The target is a CoA pyrophosphatase from Chloroflexota. Its binding site is made mostly of loops, with a few strand residues, and mixes prolines and other nonpolar side chains with several arginines.

The target sequence: MDDAFLEQRLADPAIDGLWLRERLMPRWQDGSASRPIEPPPDAPPPRVGAVLLLLYPHNDALYLPLTVRTAALRTHSGEISLPGGRYDEADGDLSRTALREAWEELGIPPAKVTLWTQLTPVWIPVSNFQITPYVGWADHRPAFASSAAEVAELIEVPLDLLRQPETIRSEIRELRGNHMYIPFFAVGEHKVWGATALVLAEVVGKLEAPGP

The starting design, a 66-residue minibinder: MRKSRTFEFEVEDLGATFTYRAVAWRKNGNIRFDPYLLSDSEGADELSEFDEVLLDALFDVAEEIL

Predicted structure:
Amino acid sequence: MDDAFLEQRLADPAIDGLWLRERLMPRWQDGSASRPIEPPPDAPPPRVGAVLLLLYPHNDALYLPLTVRTAALRTHSGEISLPGGRYDEADGDLSRTALREAWEELGIPPAKVTLWTQLTPVWIPVSNFQITPYVGWADHRPAFASSAAEVAELIEVPLDLLRQPETIRSEIRELRGNHMYIPFFAVGEHKVWGATALVLAEVVGKLEAPGP
Amino acid sequence: MRKSRTFEFEVEDLGATFTYRAVAWRKNGNIRFDPYLLSDSEGADELSEFDEVLLDALFDVAEEIL
């Protein structure tokens, strides 16, 4: 798959990837959603930020980087996310937030990234935070320089792995006799779920969508 | 009858205090809820998802009010 075709698929607003996002949504055993999709009217305005989904060639394939978050006072160890974070007034817009955070966390120079498109925002109820995902392209594998303060591990994920149907699995979490199904992308021993999985699902969904 | 209750509660987690609001109801006898953050004392990692501490607290409160 060349980069021109990939850009066309991902940036085309007529190509819907949200059908796959529904498969990655956590649900109670009875099928009802266990994660609210949008803020209710009485919620405080969400904090805003951005993430970068960077595609690049590596090992004759296409890859994207994920991070294992460093254990911190306010972070559970082992959560897996795209590089990203909160909007700063100095950024001016969210695409600059995505680029700044990727530089700070993984050493990816903004000048090496071509932004292709924005994906559908994701609201995270736990933090009342809305992330706007951006898809970017780099002509070469970045010379990653991970920030130990924020990143415990860099994971370079083959895009084709995410496209395989068997990569999407579910686990059951039981609490108080209630069962919740948590879908995830299986990436080696890592389980990518939650907001990160919803972003990845929109990308995969756009690539796998038929023309009707 | 679809009866729901709205409530607020605090959770101590990750060295911080979090104030949540939730709407809770029963579906076929099982407790269901939609929580969201109102405020926190130290600032949460914005990219985190629901954890067991939050879910456990939600069930405790919802069992009392439903």
């Amino acid at each position: 798959m060349d980069d021109a075709f990939l850009e066309q698929r991902l940036a085309d607003p007529a190509i819907d990837g949200l059908w796959l996002r529904e498969r990655l949504m956590p649900r109670w055993q009875d099928g009802s959603a266990s994660r609210p999709i949008e803020p209710p009217p009485d919620a405080p305005p969400p904090r805003v930020g951005a993430v970068l989904l960077l595609l690049y060639p590596h090992n004759d394939a296409l890859y994207l980087p994920l991070t294992v978050r460093t254990a911190a006072l306010r972070t559970h160890s082992g959560e897996i996310s795209l590089p990203g974070g909160r909007y700063d007034e100095a950024d001016g817009d969210l695409s600059r937030t995505a680029l700044r955070e990727a530089w700070e966390e993984l050493g990816i120079p903004p000048a090496k990234v071509t932004l292709w498109t924005q994906l559908t925002p994701v609201w995270i109820p736990v933090s009342n935070f809305q992330i706007t995902p951006y898809v970017g392209w780099a002509d070469h594998r970045p010379a990653f320089a991970s920030s130990a303060a924020e990143v415990a591990e860099l994971i370079e994920v083959p895009l084709d792995l995410l496209r395989q149907p068997e990569t999407i699995r579910s686990e059951i979490r039981e609490l108080r006799g209630n069962h919740m199904y948590i879908p995830f992308f299986a990436v080696g021993e890592h389980k990518v779920w939650g907001a990160t999985a919803l972003v990845l699902a929109e990308v995969v969904g756009k690539l796998e969508a038929p023309g009707p | 009858m679809r009866k729901s209750r709205t409530f607020e509660f605090e959770v101590e987690d990750l060295g911080a205090t979090f104030t949540y609001r939730a709407v809770a109801w029963r579906k076929n006898g099982n407790i269901r809820f939609d929580p969201y953050l109102l405020s926190d004392s130290e600032g949460a990692d914005e990219l985190s998802e629901f954890d067991e501490v939050l879910l456990d607290a939600l069930f405790d409160v919802a069992e009392e009010i439903l």

Every structure and effect here is predicted, and none comes from a measurement. Each variant is built on and compared with the current lead, initially the starting design.

## R32K + E42F

Here's what R32K + E42F does to this binder: it lowers predicted affinity. On the binder's third strand, lysine still rests against target W28 but loses arginine's salt bridge to D30 and hydrogen bond to N178. The new loop phenylalanine reaches target L73, yet the pair is dropped.

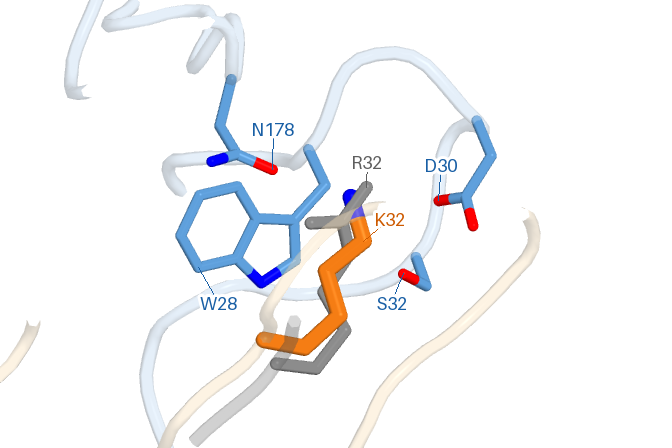
R32K beside target W28, D30, S32 and N178, with the old side chain gray, the new one orange and target residues blue. Dashes in these pictures mark polar contacts in a single prediction; the text goes by what most predictions agree on, which may be fewer bonds.

## L14A + Y36E

Here's my read on L14A + Y36E: probably a loss in computed affinity. The binder's third-strand Y36 lies against target P40, A43, P44, W123 and P125 and hydrogen-bonds to D42. Glutamate keeps only the P40 and A43 packing and may be repelled by D42. The loop alanine meets target R74.

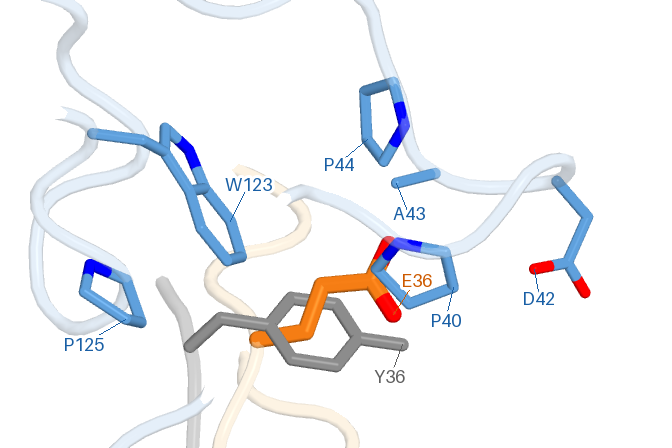
Y36E among target P40, D42, A43, W123 and P125.

## L37W + L54Y

L37W + L54Y appears to impair predicted binding. Binder L37 shares a backbone hydrogen bond with target P125. Tryptophan loses it and contacts P40, A43, P44 and N128 instead, suggesting that its bulk disturbs the strand's fit. Binder R21 also loses its bonds to target D42, while the new helix tyrosine meets V126.

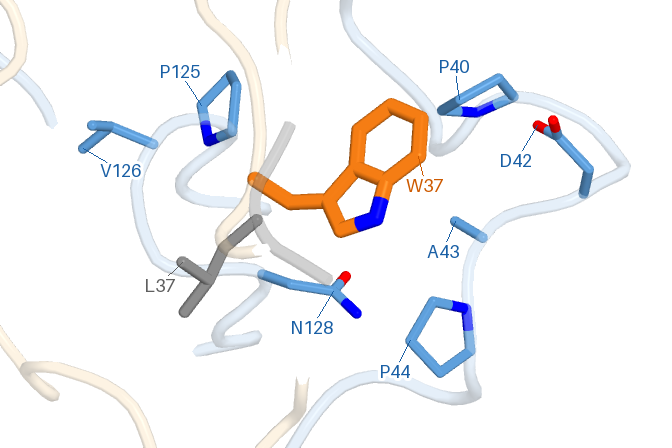
L37W with target P40, A43, P44, P125 and N128.

## Y36H + E42Y + D45S + D51H

Here's what Y36H + E42Y + D45S + D51H does: it leaves predicted affinity about level, so the current lead stays. Binder H36 gives up some packing and the bond to target D42, and serine loses a salt bridge to target R69. Binder H51 trades target H76 for T75. New contacts with target L73, including the tyrosine's, may compensate.

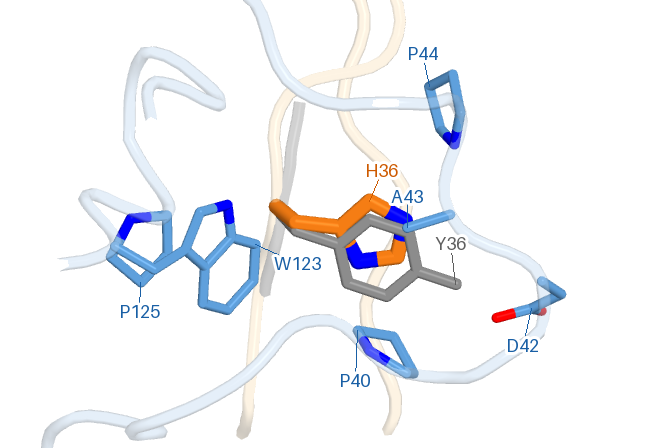
Y36H near target P40, D42, A43 and W123.

## R32D + F50L

My read on R32D + F50L: probably a large loss in predicted affinity. No reliable bound structure emerges, so any explanation is tentative. Aspartate could repel target D30, arginine's former partner, while leucine removes a loop ring that lay against target P125 and V126.

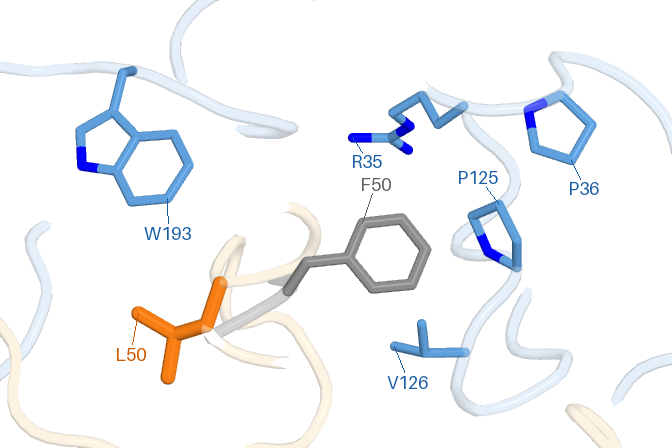
F50L with target R35, P36, P125, V126 and W193.

## Y20Q + K27I + E42D + D56E

Y20Q + K27I + E42D + D56E appears to weaken modelled binding severely. Beforehand, binder Y20 and K27, on the second strand, touch target V126 and D30 respectively. The binder's helix pairs D56 with target R176, and its E42 has no steady partner. The variant cannot be placed with confidence, leaving the cause unclear.

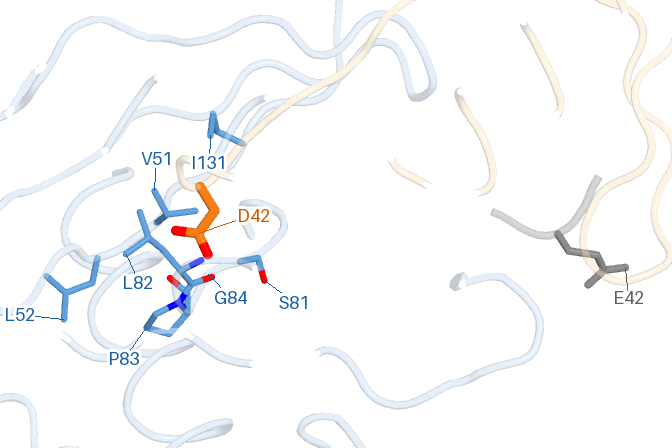
E42D, overlaid on the earlier design's pose, near target S81, L82, P83 and I131.

## P35F + S48D

Here's what P35F + S48D does: it raises predicted affinity, and this variant becomes the current lead. Proline only grazed the target, whereas phenylalanine settles against V126 and may suit a strand better. The loop aspartate, like the serine before it, makes little contact. The whole binder shifts, and its I31 backbone bonds to target N178, so the credit cannot be divided.

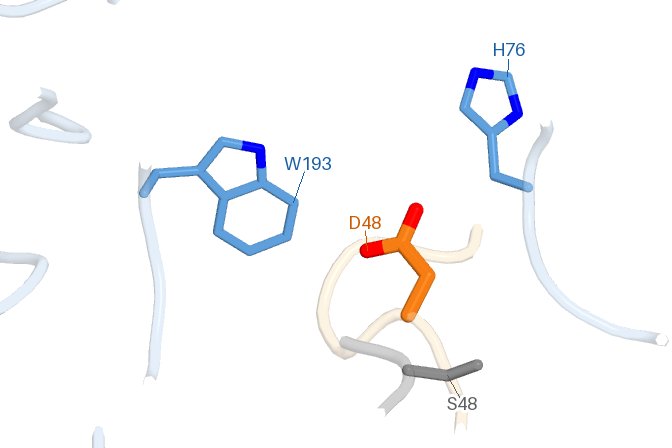
S48D near target H76 and W193, with the old binder overlaid on the new pose.

## D40E + E49S

My read on D40E + E49S: probably no real difference in predicted affinity, and neither mutation is kept. Either acid at binder position 40 pairs with target R47. Further along the loop, serine exchanges a salt bridge to target R35 for hydrogen bonds to S77 and E79, plausibly an even trade.

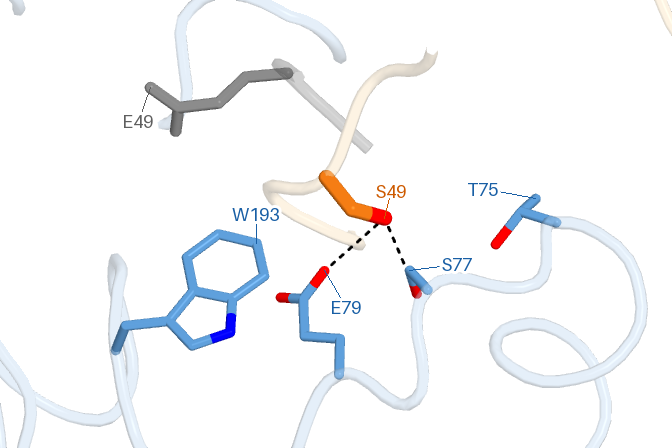
E49S near target T75, S77, E79 and W193, with the old binder overlaid on the new pose.

## D34V + L37G + D40W + D45S

D34V + L37G + D40W + D45S appears to reduce computed affinity. Glycine preserves the backbone bond to target P125 but loses leucine's contact with S127 and may loosen the strand. Tryptophan lies against target R47 and R86, sacrificing the R47 salt bridge. Valine still touches target P36, and binder position 45 stays marginal.

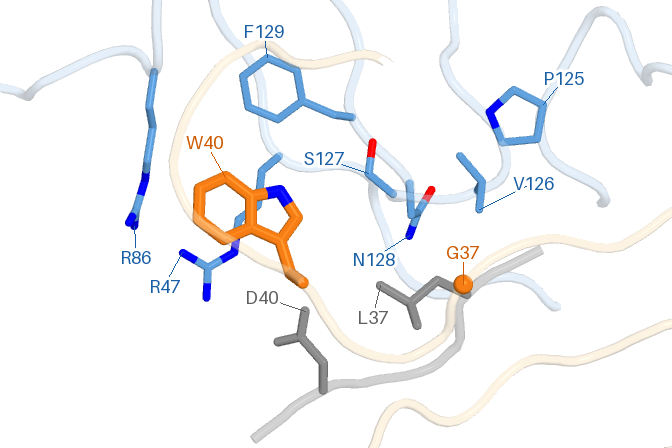
L37G and D40W with target R47, R86, P125 and S127.

## L14V + Y36L + A44V + D45L

Here's what L14V + Y36L + A44V + D45L does: it keeps predicted affinity roughly unchanged, and the current lead stands. Binder L36 holds target A43, W123 and P125 but loses P40, P44 and the D42 bond. Nonpolar loop contacts may make up the difference: both valines meet target L73, and binder L45 meets target R86 and F129.

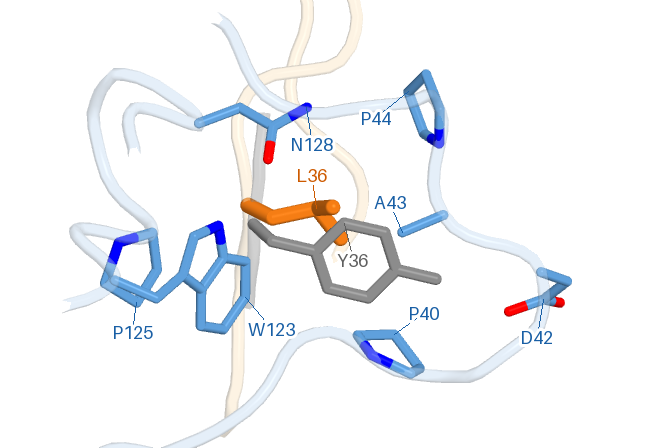
Y36L among target P40, D42, A43, W123 and P125.

## N30L + D34Y

My read on N30L + D34Y: probably a gain in predicted affinity, and both mutations carry forward. Leucine settles against target G177 and N178, which asparagine only brushed. Tyrosine covers target R35 as well as P36. The third strand seems to benefit from these larger packing surfaces, though neither is tested alone.

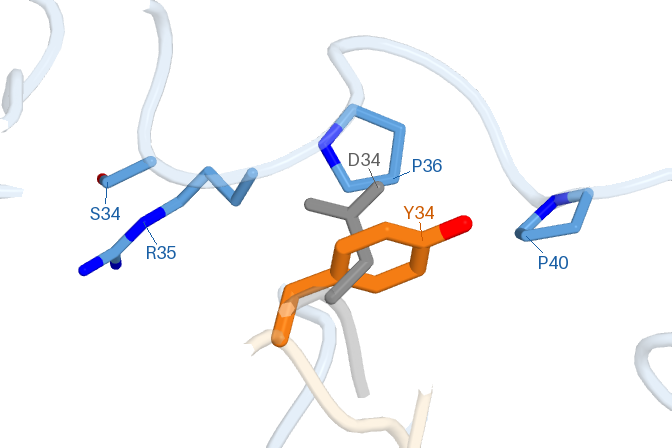
D34Y beside target S34, R35, P36 and P40.

## Y20F + R32S + S41N + D45E

Y20F + R32S + S41N + D45E appears to improve predicted binding, and all four mutations join the current lead. Glutamate, one carbon longer than aspartate, leaves target L73 for salt bridges with R47 and R86. Serine gives up bonds to target D30 and S32 but bonds to N178. Its small size may let binder W25 and F33 make their new contacts with target W28. Phenylalanine keeps target V126, and asparagine only skims R47.

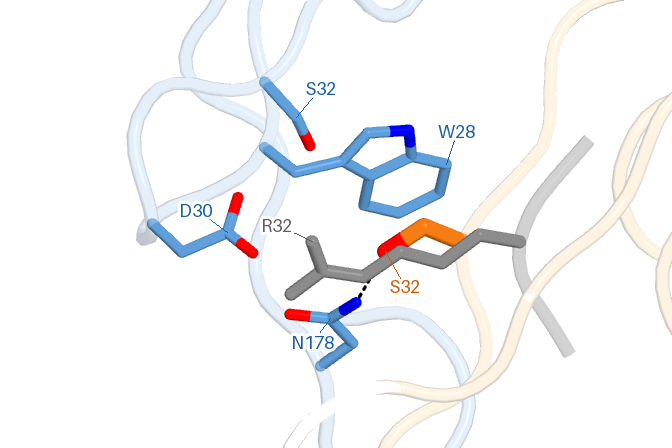
R32S with target W28, D30, S32 and N178.

## L38F + D48T

Here's what L38F + D48T does: it lowers expected affinity. Phenylalanine gains contact with target P44, but threonine loses aspartate's contact with H76. Binder D13 also loses its salt bridge to target R74, and binder L14 leaves target L73, suggesting a looser hold on that target loop.

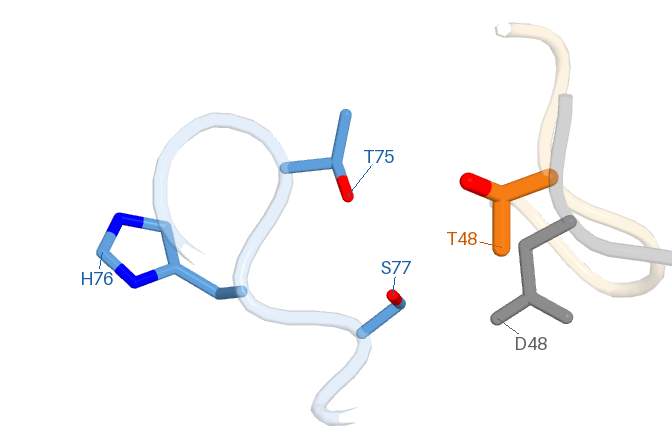
D48T beside target T75, H76 and S77.

## F33I + Y36H + E49M + F59D

My read on F33I + Y36H + E49M + F59D: probably a steep fall in computed affinity, with no dependable structure to inspect. The mutations remove two rings that lay against target W28, the tyrosine bonded to target D42 and the acid paired with target R35. Aspartate seems poorly suited to the helix's contact with target W28 and L175, but its role isn't isolated.

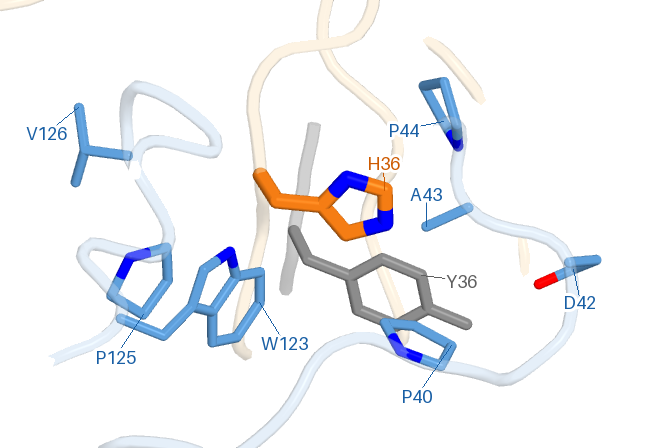
Y36H with target P40, D42, W123, P125 and V126.

## Y36F + E45F

Y36F + E45F appears to impair modelled binding. Binder F36 retains most of tyrosine's packing but has no hydroxyl for target D42, and binder F45 forfeits the salt bridges to target R47 and R86. Two earlier variants lost the D42 bond and stayed level, so the missing charge is the likelier cause.

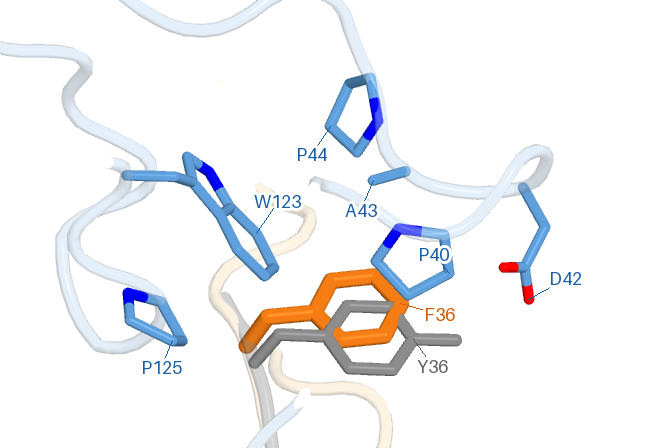
Y36F among target P40, D42, A43, W123 and P125.

## L14V + L37I

Here's what L14V + L37I does: it reduces predicted affinity. Isoleucine keeps leucine's contacts and adds target V126, so its contacts don't explain the decline. The shorter valine loses target L73, although an earlier combination tolerated that mutation. Indirect effects may matter, since binder F50 loses target P26 and a backbone bond to R173.

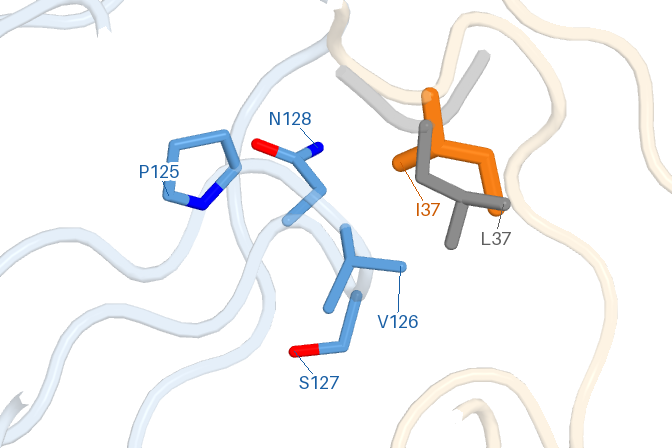
L37I beside target P125, V126, S127 and N128.

## What this target wants

The best design overall carries Y20F + N30L + R32S + D34Y + P35F + S41N + D45E + S48D, and is predicted to bind far better than the start.

Its sequence: MRKSRTFEFEVEDLGATFTFRAVAWRKNGLISFYFYLLSDNEGAEELDEFDEVLLDALFDVAEEIL

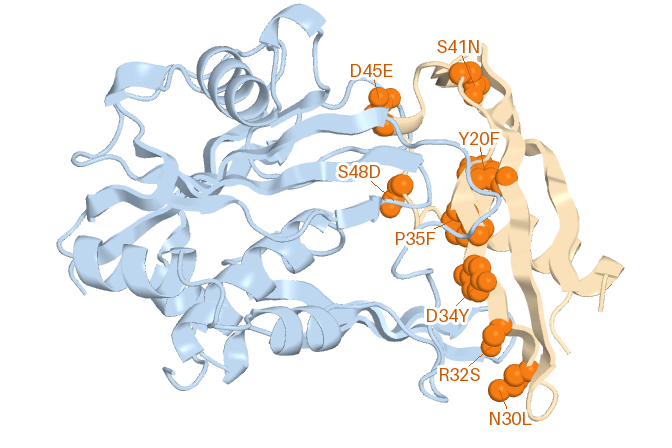
The final complex, with the target pale blue, the binder pale orange and side chains that differ from the start as orange spheres.

The predictions favor a third strand rich in aromatic side chains. Binder F33 lies on target W28, Y34 on R35 and P36, F35 on V126, and Y36 among P40, A43, W123 and P125. Backbone hydrogen bonds from binder I31, F33 and L37 pin this strand in place, with leucine at 30 and a small polar serine at 32 meeting target N178. Binder F50, L55 and F59 add nonpolar contacts beyond the strand.

They also favor acids that reach the target's arginines: binder D40, E42 and E45 around target R47 and R86, binder D13 at target R74, binder E49 at target R35, and the helix's D56, D60 and E63 at target R176.

Because mutations always come in groups, the warnings are inferences. On the binder, the predictions argue against acids at 32 and 36, which face target aspartates, and against replacing L37. They also discourage removing the rings at 33, 50 and 59, or giving up the loop acids at 45 and 48 once these engage the target.